Mutating a nanobody against a DUF2927 protein

The target is a DUF2927 domain-containing protein from Bacteroidota, possibly one domain of a longer chain. Its modelled binding site spans beta strands and neighbouring helices and loops, with a mix of aromatic and polar residues.

Target sequence: MKTFYYKLFALLFIVTLTFSSCSSDDSTEPDGMENPDENGLTDYQKDVVTYFKEVALGFEFGNASRITRKWNTDMKIFVDGTPSTALRDELDRIIAEINALTTDGFMIEIVQDQNESNYFIFFGSGNDYASIYPDQSSFVVNNWGLFSVFWNGNNELNGGHMYVDIVRANEAAQKHLLREELTQSLGLARDSSRYQDSIFQAAWTTTNEYATIDTDLIRLLYHPEMEIGLDDTTVETLLIAILTAP

Starting nanobody (VHH) sequence: EVQLVESGGGVVQPGGSLRLSCAASGFTFSYHFMHWVRQAPGKGPEWVSSIAPFTGSTLYADSVKGRFTISRDNSKNTLYLQMNSLRPEDTALYYCARTIDIQGGSPTDPAYLAYSSQGTLVTVSS

Here is the predicted structure of the unmutated complex.
Amino acid sequence: MKTFYYKLFALLFIVTLTFSSCSSDDSTEPDGMENPDENGLTDYQKDVVTYFKEVALGFEFGNASRITRKWNTDMKIFVDGTPSTALRDELDRIIAEINALTTDGFMIEIVQDQNESNYFIFFGSGNDYASIYPDQSSFVVNNWGLFSVFWNGNNELNGGHMYVDIVRANEAAQKHLLREELTQSLGLARDSSRYQDSIFQAAWTTTNEYATIDTDLIRLLYHPEMEIGLDDTTVETLLIAILTAP
Amino acid sequence: EVQLVESGGGVVQPGGSLRLSCAASGFTFSYHFMHWVRQAPGKGPEWVSSIAPFTGSTLYADSVKGRFTISRDNSKNTLYLQMNSLRPEDTALYYCARTIDIQGGSPTDPAYLAYSSQGTLVTVSS
């Protein structure tokens, strides 16, 4: 059950009372409220920039720096364990969706020879996953999906593995976990409470599809102009440039 | 239950050769990045070399490149370091290591590596 891996964000619901009578000196007409801002961004594009910074800078666990990391070589998946036909078809669909969004030359493919792989997907029990990767032993108790990715000295992602529990999770949960963990392994590794229907939602969701904003984050991280090693400030500058280009 | 046991250290003259071995148990060896790290007297740990799972791609510190060769035999769960053209500055306690595997890490950063408690001593002196 993913609920023990609670990335529970407290929903901070701030009810602010605004005193409209306090605006006597500032009668500015908000004619610009529906136009792009000073950087040329629409309201939606501003949301995308904010969400990208929440999701793509570093990891939920550990002490990795809060910078952009992405694959700079193709992800070559070796599949092990006993996934159902439905789950194998779902993997193919997710790969096709991701490959359609990436435009910097990055591709995901499944390989039949493990010696050609740099990414391992295990479909099985948490105990069997932990027997392969013993550092996972405390995490598999409470988590039905997990991923780990590795990067080189240039912060380029170049290897990893993930797990989807097929013993404790039902088919719908398996499909959800598969999409979530594979997508997070692209360098979109943080959860957020901001959007109910996002694959990056910290709380458990039942959707097995990308929200529009999710596809925009994948497209931006794997845009030809997107750089590795950008922090909060530098990535914002680059995102504005990408989003406002002709 | 994870164990890494190094052997093959010793005393050797400058220009000599040694081959270190590391026997692994308690995990699926062939699925892991494996590494050599060394610690010279009075210094901190220094990453030496890494070998990737599956592809077997290798990486070396500049100080050992061209002289040292990392290899693995997955059928024996054993990691090797062939050290040639040894120099006095190669004198160190040598450890084999695996990557700490919690969401993410960098193989070349010792902070992401799990070492054995033992190591094997290499002394290069005339």

All structures and outcomes here are computed predictions, not measurements. Numbering runs sequentially along each chain and follows no antibody scheme. Target residues are always labelled as such; all other residues, and all mutations, belong to the binder.

The first variant combines H32V, F54H and Q103L. His32 hydrogen bonds to the backbone of target Ile132, Phe54 rests on target Gln114, and Gln103 bonds to the backbone of target Glu60 and Phe61. The combination likely disfavors complex formation, and strongly. The binder cannot be placed reliably, so its new contacts are unknown. Valine and leucine cannot form side-chain hydrogen bonds, which may contribute.

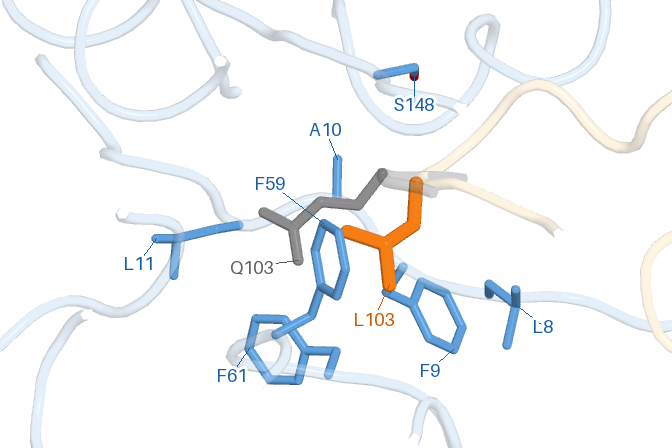
Q103L near target Phe59, Phe61 and Ser148, with the old side chain gray, the new one orange and target residues blue. Only one of the repeated predictions is pictured each time, with dashes for its possible hydrogen bonds; the discussion ignores those that don't recur across predictions.

Next come I100S, I102G and Q103E. Ile100 grazes target Asp135, Ile102 leans on target Phe139, and Gln103 lies against target Phe59, Phe61 and Phe147. Predicted affinity decreases relative to the start. Ser100 bonds to target Asp135 and the Gly102 backbone to target Ser148, but Glu103 loses the glutamine's packing and hydrogen bonds. A charge may be poorly suited to that aromatic patch, and glycine may loosen the loop.

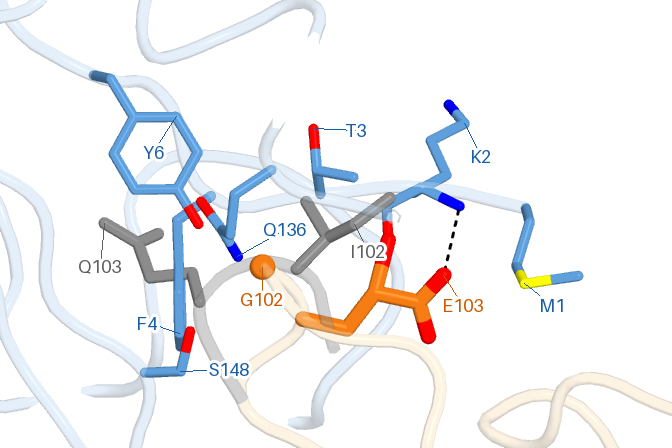
Q103E and I102G, with target Phe4, Gln136 and Ser148.

Y31H, H32L and F54N change Tyr31 and His32, which both touch target Ile132 and Tyr133, and Phe54, beside target Gln114. In a word, the prediction is worse, and by a wide margin. His31 keeps its packing and adds a bond to target Tyr133, while Asn54 bonds to the backbone of target Ser117. Leu32 loses the bond to target Ile132. The new polar contacts apparently cannot make up for that loss and for the smaller side chains at 31 and 54.

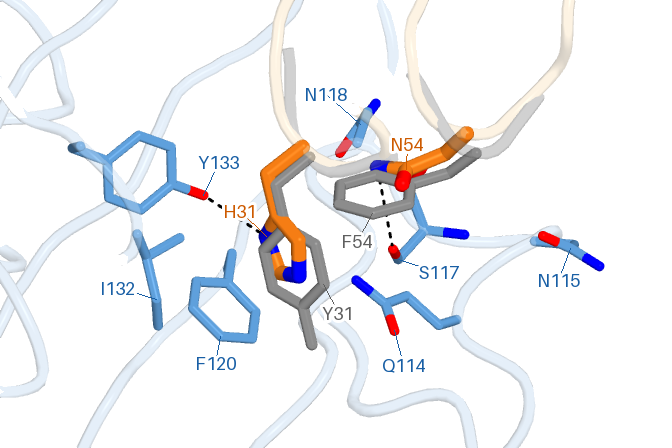
Y31H and F54N, with target Gln114, Ser117, Phe120 and Tyr133.

S57N alters a serine with no lasting target contact, and S106D one that bonds to the backbone of target Trp151. The pair likely leaves complex formation about unaffected. Asn57 stays free, and Asp106 touches target Trp151 without the hydrogen bond, suggesting that this bond is dispensable.

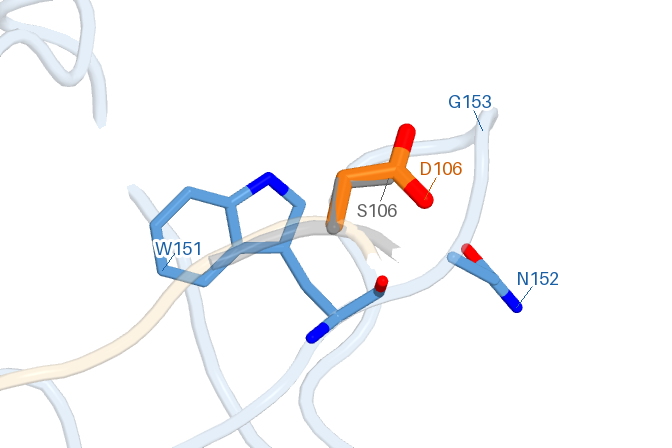
S106D beside target Trp151, Asn152 and Gly153.

D101L and G105L both lie in the long CDR3 loop. Asp101 hydrogen bonds to target Ser148 and His161, and Gly105 pairs with the backbone of target Val149 and Trp151. Computed affinity falls sharply against the start. Leu105 preserves the pairing, and both leucines touch target Phe150, but Leu101 merely rests against the aspartate's polar partners. Covering those groups without bonding to them is a plausible cost.

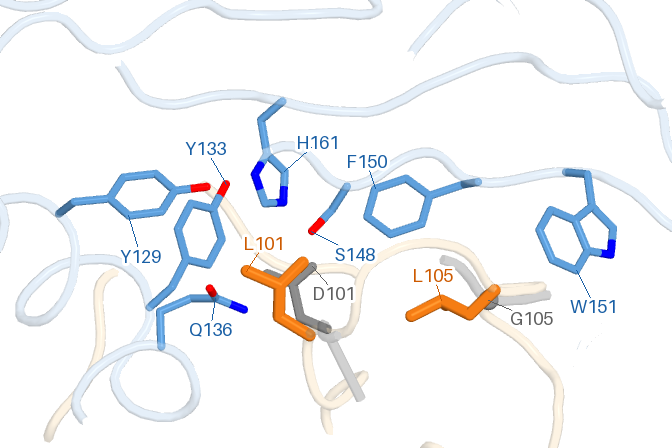
D101L and G105L, with target Ser148, Phe150, Trp151 and His161.

T28K and S106N replace Thr28, which sits on target Ile132, and Ser106, bonded to target Trp151. The one-word summary of the prediction is better. Lys28 and Asn106 keep the same neighbours, though the serine's hydrogen bond goes. Nearby, Asp101 gains a bond to target Gln136 and contact with target Phe150, and Ile102 reaches target Phe61, while Gln103 gives up some contacts. The benefit may come from the loop settling differently. Both mutations are carried forward in the best design so far.

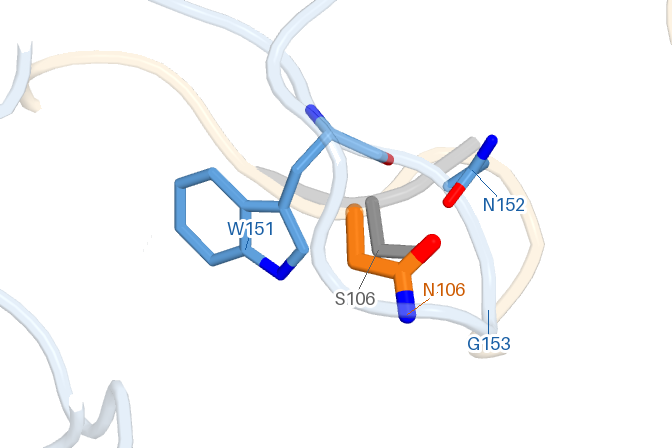
S106N beside target Trp151, Asn152 and Gly153.

On this background, H32L, F33R and D101M replace the histidine bonded to target Ile132, a ring touching target Phe150, and the aspartate bonded to target Gln136, Ser148 and His161. Together they likely disfavor complex formation heavily. Leu32 and Met101 lose those side-chain bonds, Arg33 finds no steady partner, and the salt bridge from Arg98 to target Asp135 disappears. The loss of polar pairing probably matters, though no single mutation can be blamed.

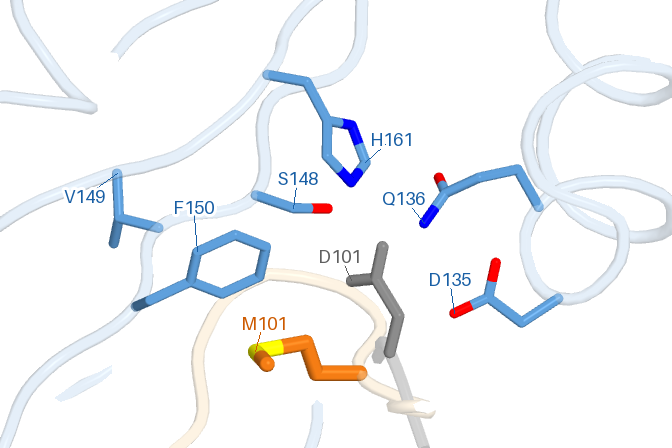
D101M among target Asp135, Gln136, Ser148, Phe150 and His161.

Another variant carries R98Q, D101N and G104D. Arg98 pairs with target Asp135, Asp101 holds its polar network, and Gly104 skims the target strand around Val149. Against the best design so far, modelled affinity drops steeply. Gln98 loses the salt bridge, Asn101 keeps its backbone bonds but not the side-chain ones, and Asp104 lies against target Phe59 and Trp151. Since asparagine is close to aspartate in shape, the network may need the carboxylate itself.

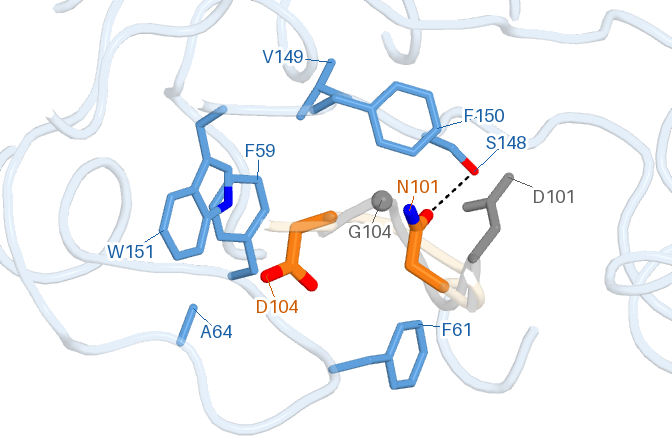
D101N and G104D, with target Phe59, Ser148, Phe150 and Trp151.

D101G removes the side chain bonded to target Ser148 and His161, while G105W enlarges the glycine paired with target Val149 and Trp151. In a word, predicted binding is worse. Gly101 makes little contact, but Trp105 keeps the pairing, touches target Phe150 and bonds to target Ser148. The indole may partly stand in for the aspartate, which could explain a milder loss than in the earlier variants at 101.

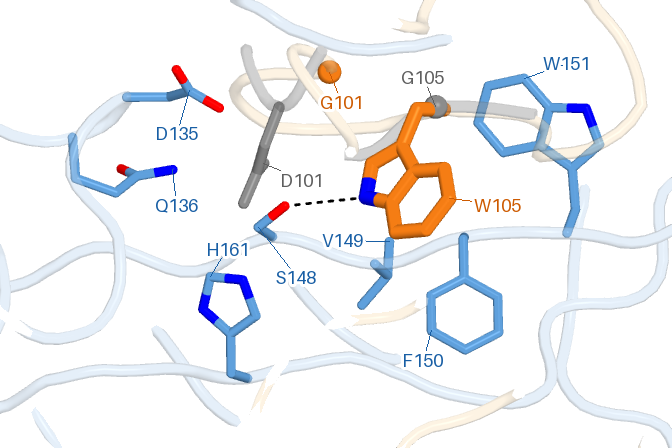
D101G and G105W, with target Ser148, Val149, Phe150 and His161.

F33Y and I100L affect Phe33, on target Phe150, and Ile100, which only brushes target Asp135. They likely leave complex formation much as it was. Each new residue repeats its predecessor's contact, so the added hydroxyl and shifted branch seem to offer little.

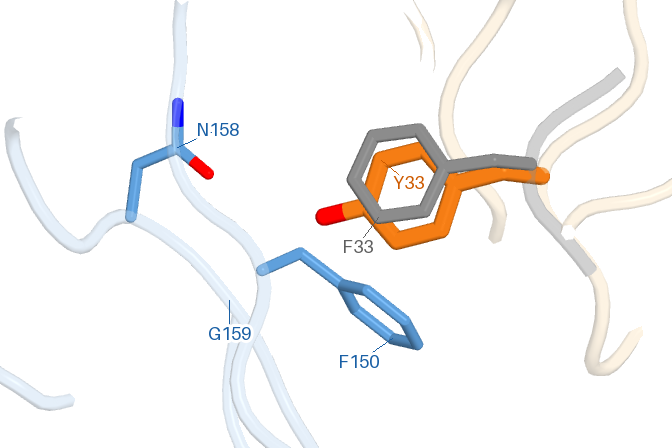
F33Y near target Phe150, Asn158 and Gly159.

F33L and Q103F replace the ring on target Phe150 and the glutamine bonded to the backbone of target Glu60 and Phe61. Predicted affinity is roughly maintained. Leu33 loses contact, while Phe103 lies against target Phe61 and Phe139 and retains backbone pairing with target Val149. Aromatic packing may compensate for the missing amide bonds.

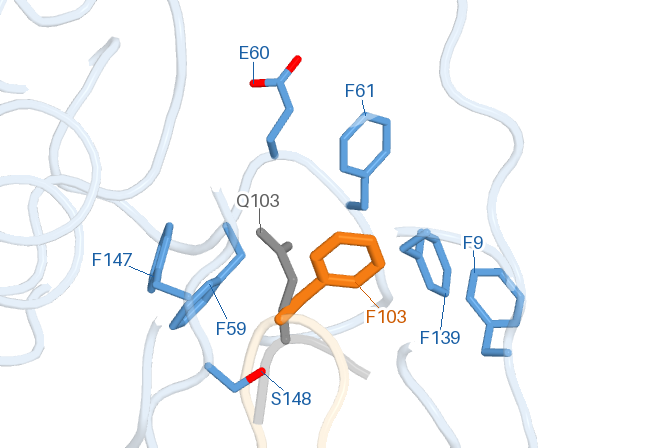
Q103F among target Phe59, Phe61, Phe139 and Phe147.

F27Y, R98E and D101K modify the ring on target Pro134 and reverse two charges, those facing target Asp135 and His161. The short verdict on predicted binding is much worse. Tyr27 keeps its contact, and Lys101 still bonds to target Ser148 and His161, but Glu98 has no stable partner. Repulsion from target Asp135 is a likely contributor, and lysine may fit poorly despite its bonds.

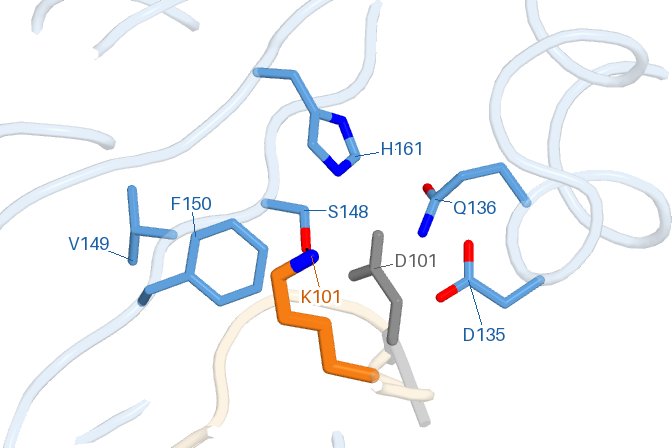
D101K with target Asp135, Gln136, Ser148 and His161.

S30N, G56S and S57D change residues that make no persistent contact with the target. Complex formation is likely about unaffected. The replacements also stay unengaged, as would be expected outside the interface.

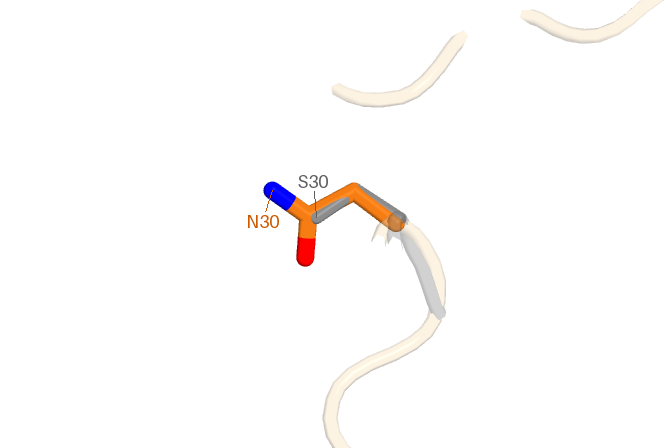
S30N, with no target residue near enough to draw.

R98N, T99N and I100P alter the arginine paired with target Asp135, the threonine on target Phe150 and the lightly engaged isoleucine after them. Computed affinity decreases greatly from the best design so far. Asn99 still touches target Phe150, but the salt bridge is gone, and the unchanged Asp101 loses bonds to target Asp135 and Gln136. Proline may distort the loop, compounding the lost charge pair.

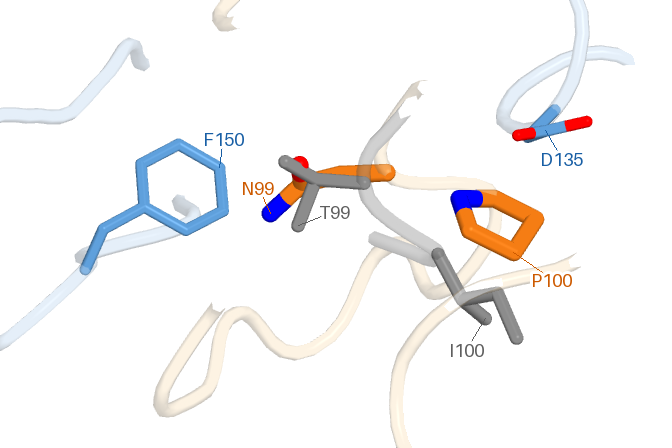
T99N and I100P, with target Asp135 and Phe150.

F33L returns alongside the reversion N106S, changing the residues on target Phe150 and Trp151, respectively. In a word, the prediction is worse. Leu33 again loses contact. Ser106 regains its backbone partner, but Asp101 and Ile102 lose the contacts that arrived with T28K and S106N. Because F33L is tolerated alongside Q103F, this hints that Asn106 helps position the loop, although neither variant isolates it.

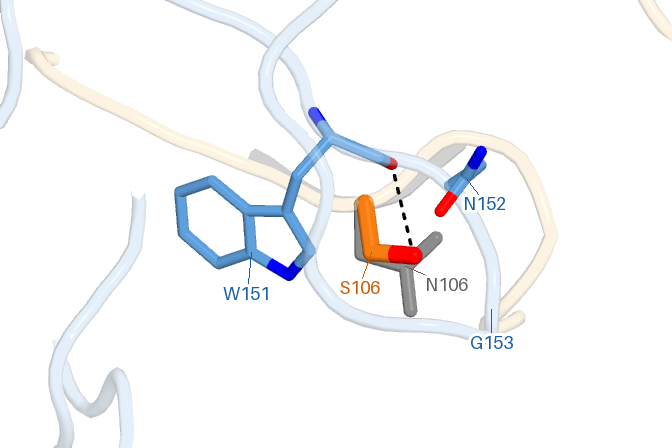
N106S beside target Trp151, Asn152 and Gly153.

T55D, I100L and P107I change residues with only glancing contacts: Thr55 near target Ser117, Ile100 near target Asp135 and Pro107 near target Trp151. The set likely favors complex formation strongly, and all three mutations are kept. Asp55 pairs backbone to backbone with target Ser117. Ile107 does the same with target Trp151 and rests on target Phe150, while Leu100 remains peripheral. Phe33, Phe54 and Thr108 also gain packing. Proline lacks a backbone NH, so replacing it plausibly extends the strand pairing, but the credit cannot be divided among the mutations.

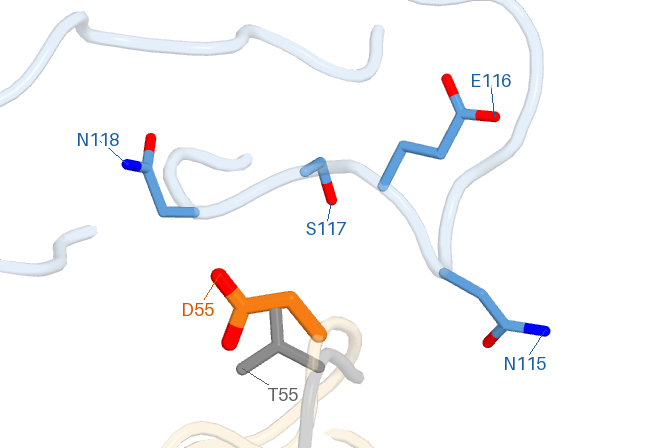
T55D near target Asn115, Glu116, Ser117 and Asn118.

This variant is the best design overall. It carries T28K, T55D, I100L, S106N and P107I, and is predicted to bind far better than the start, with a confidently modelled interface.

Final sequence: EVQLVESGGGVVQPGGSLRLSCAASGFKFSYHFMHWVRQAPGKGPEWVSSIAPFDGSTLYADSVKGRFTISRDNSKNTLYLQMNSLRPEDTALYYCARTLDIQGGNITDPAYLAYSSQGTLVTVSS

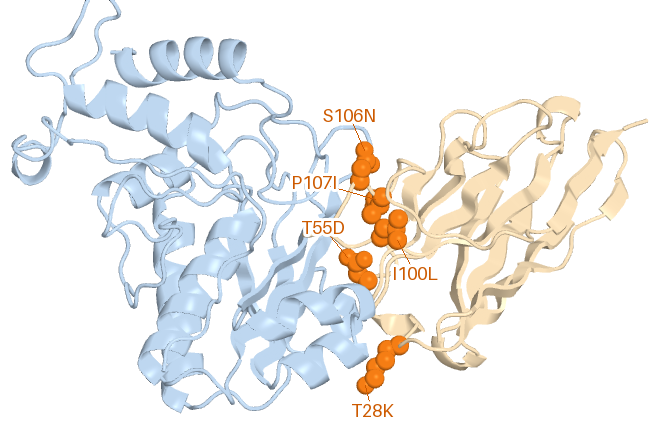
The final complex, with the target pale blue, the binder pale orange and side chains that differ from the start as orange spheres.

The predictions favor a CDR3 that runs along the target strand, pairing the backbones of positions 103, 105 and 107 with target Val149 and Trp151. They favor Arg98 opposite target Asp135, Asp101 among target Gln136, Ser148 and His161, asparagine at 106, and a hydrophobic residue with a free backbone NH at 107. Position 103 appears to accept glutamine or phenylalanine. Outside that loop, the preferred design keeps the rings of Tyr31, His32 and Phe54, with Asp55 beside target Ser117, while positions 30, 56 and 57 seem tolerant.

Since the mutations come in groups, the warnings are also inferences. Predicted binding falls in every variant that replaces His32, Phe54, Arg98 or Asp101, so the predictions favor leaving these alone. They also argue for caution with proline at 100 or 107, glycine at 102 and a negative charge at 103.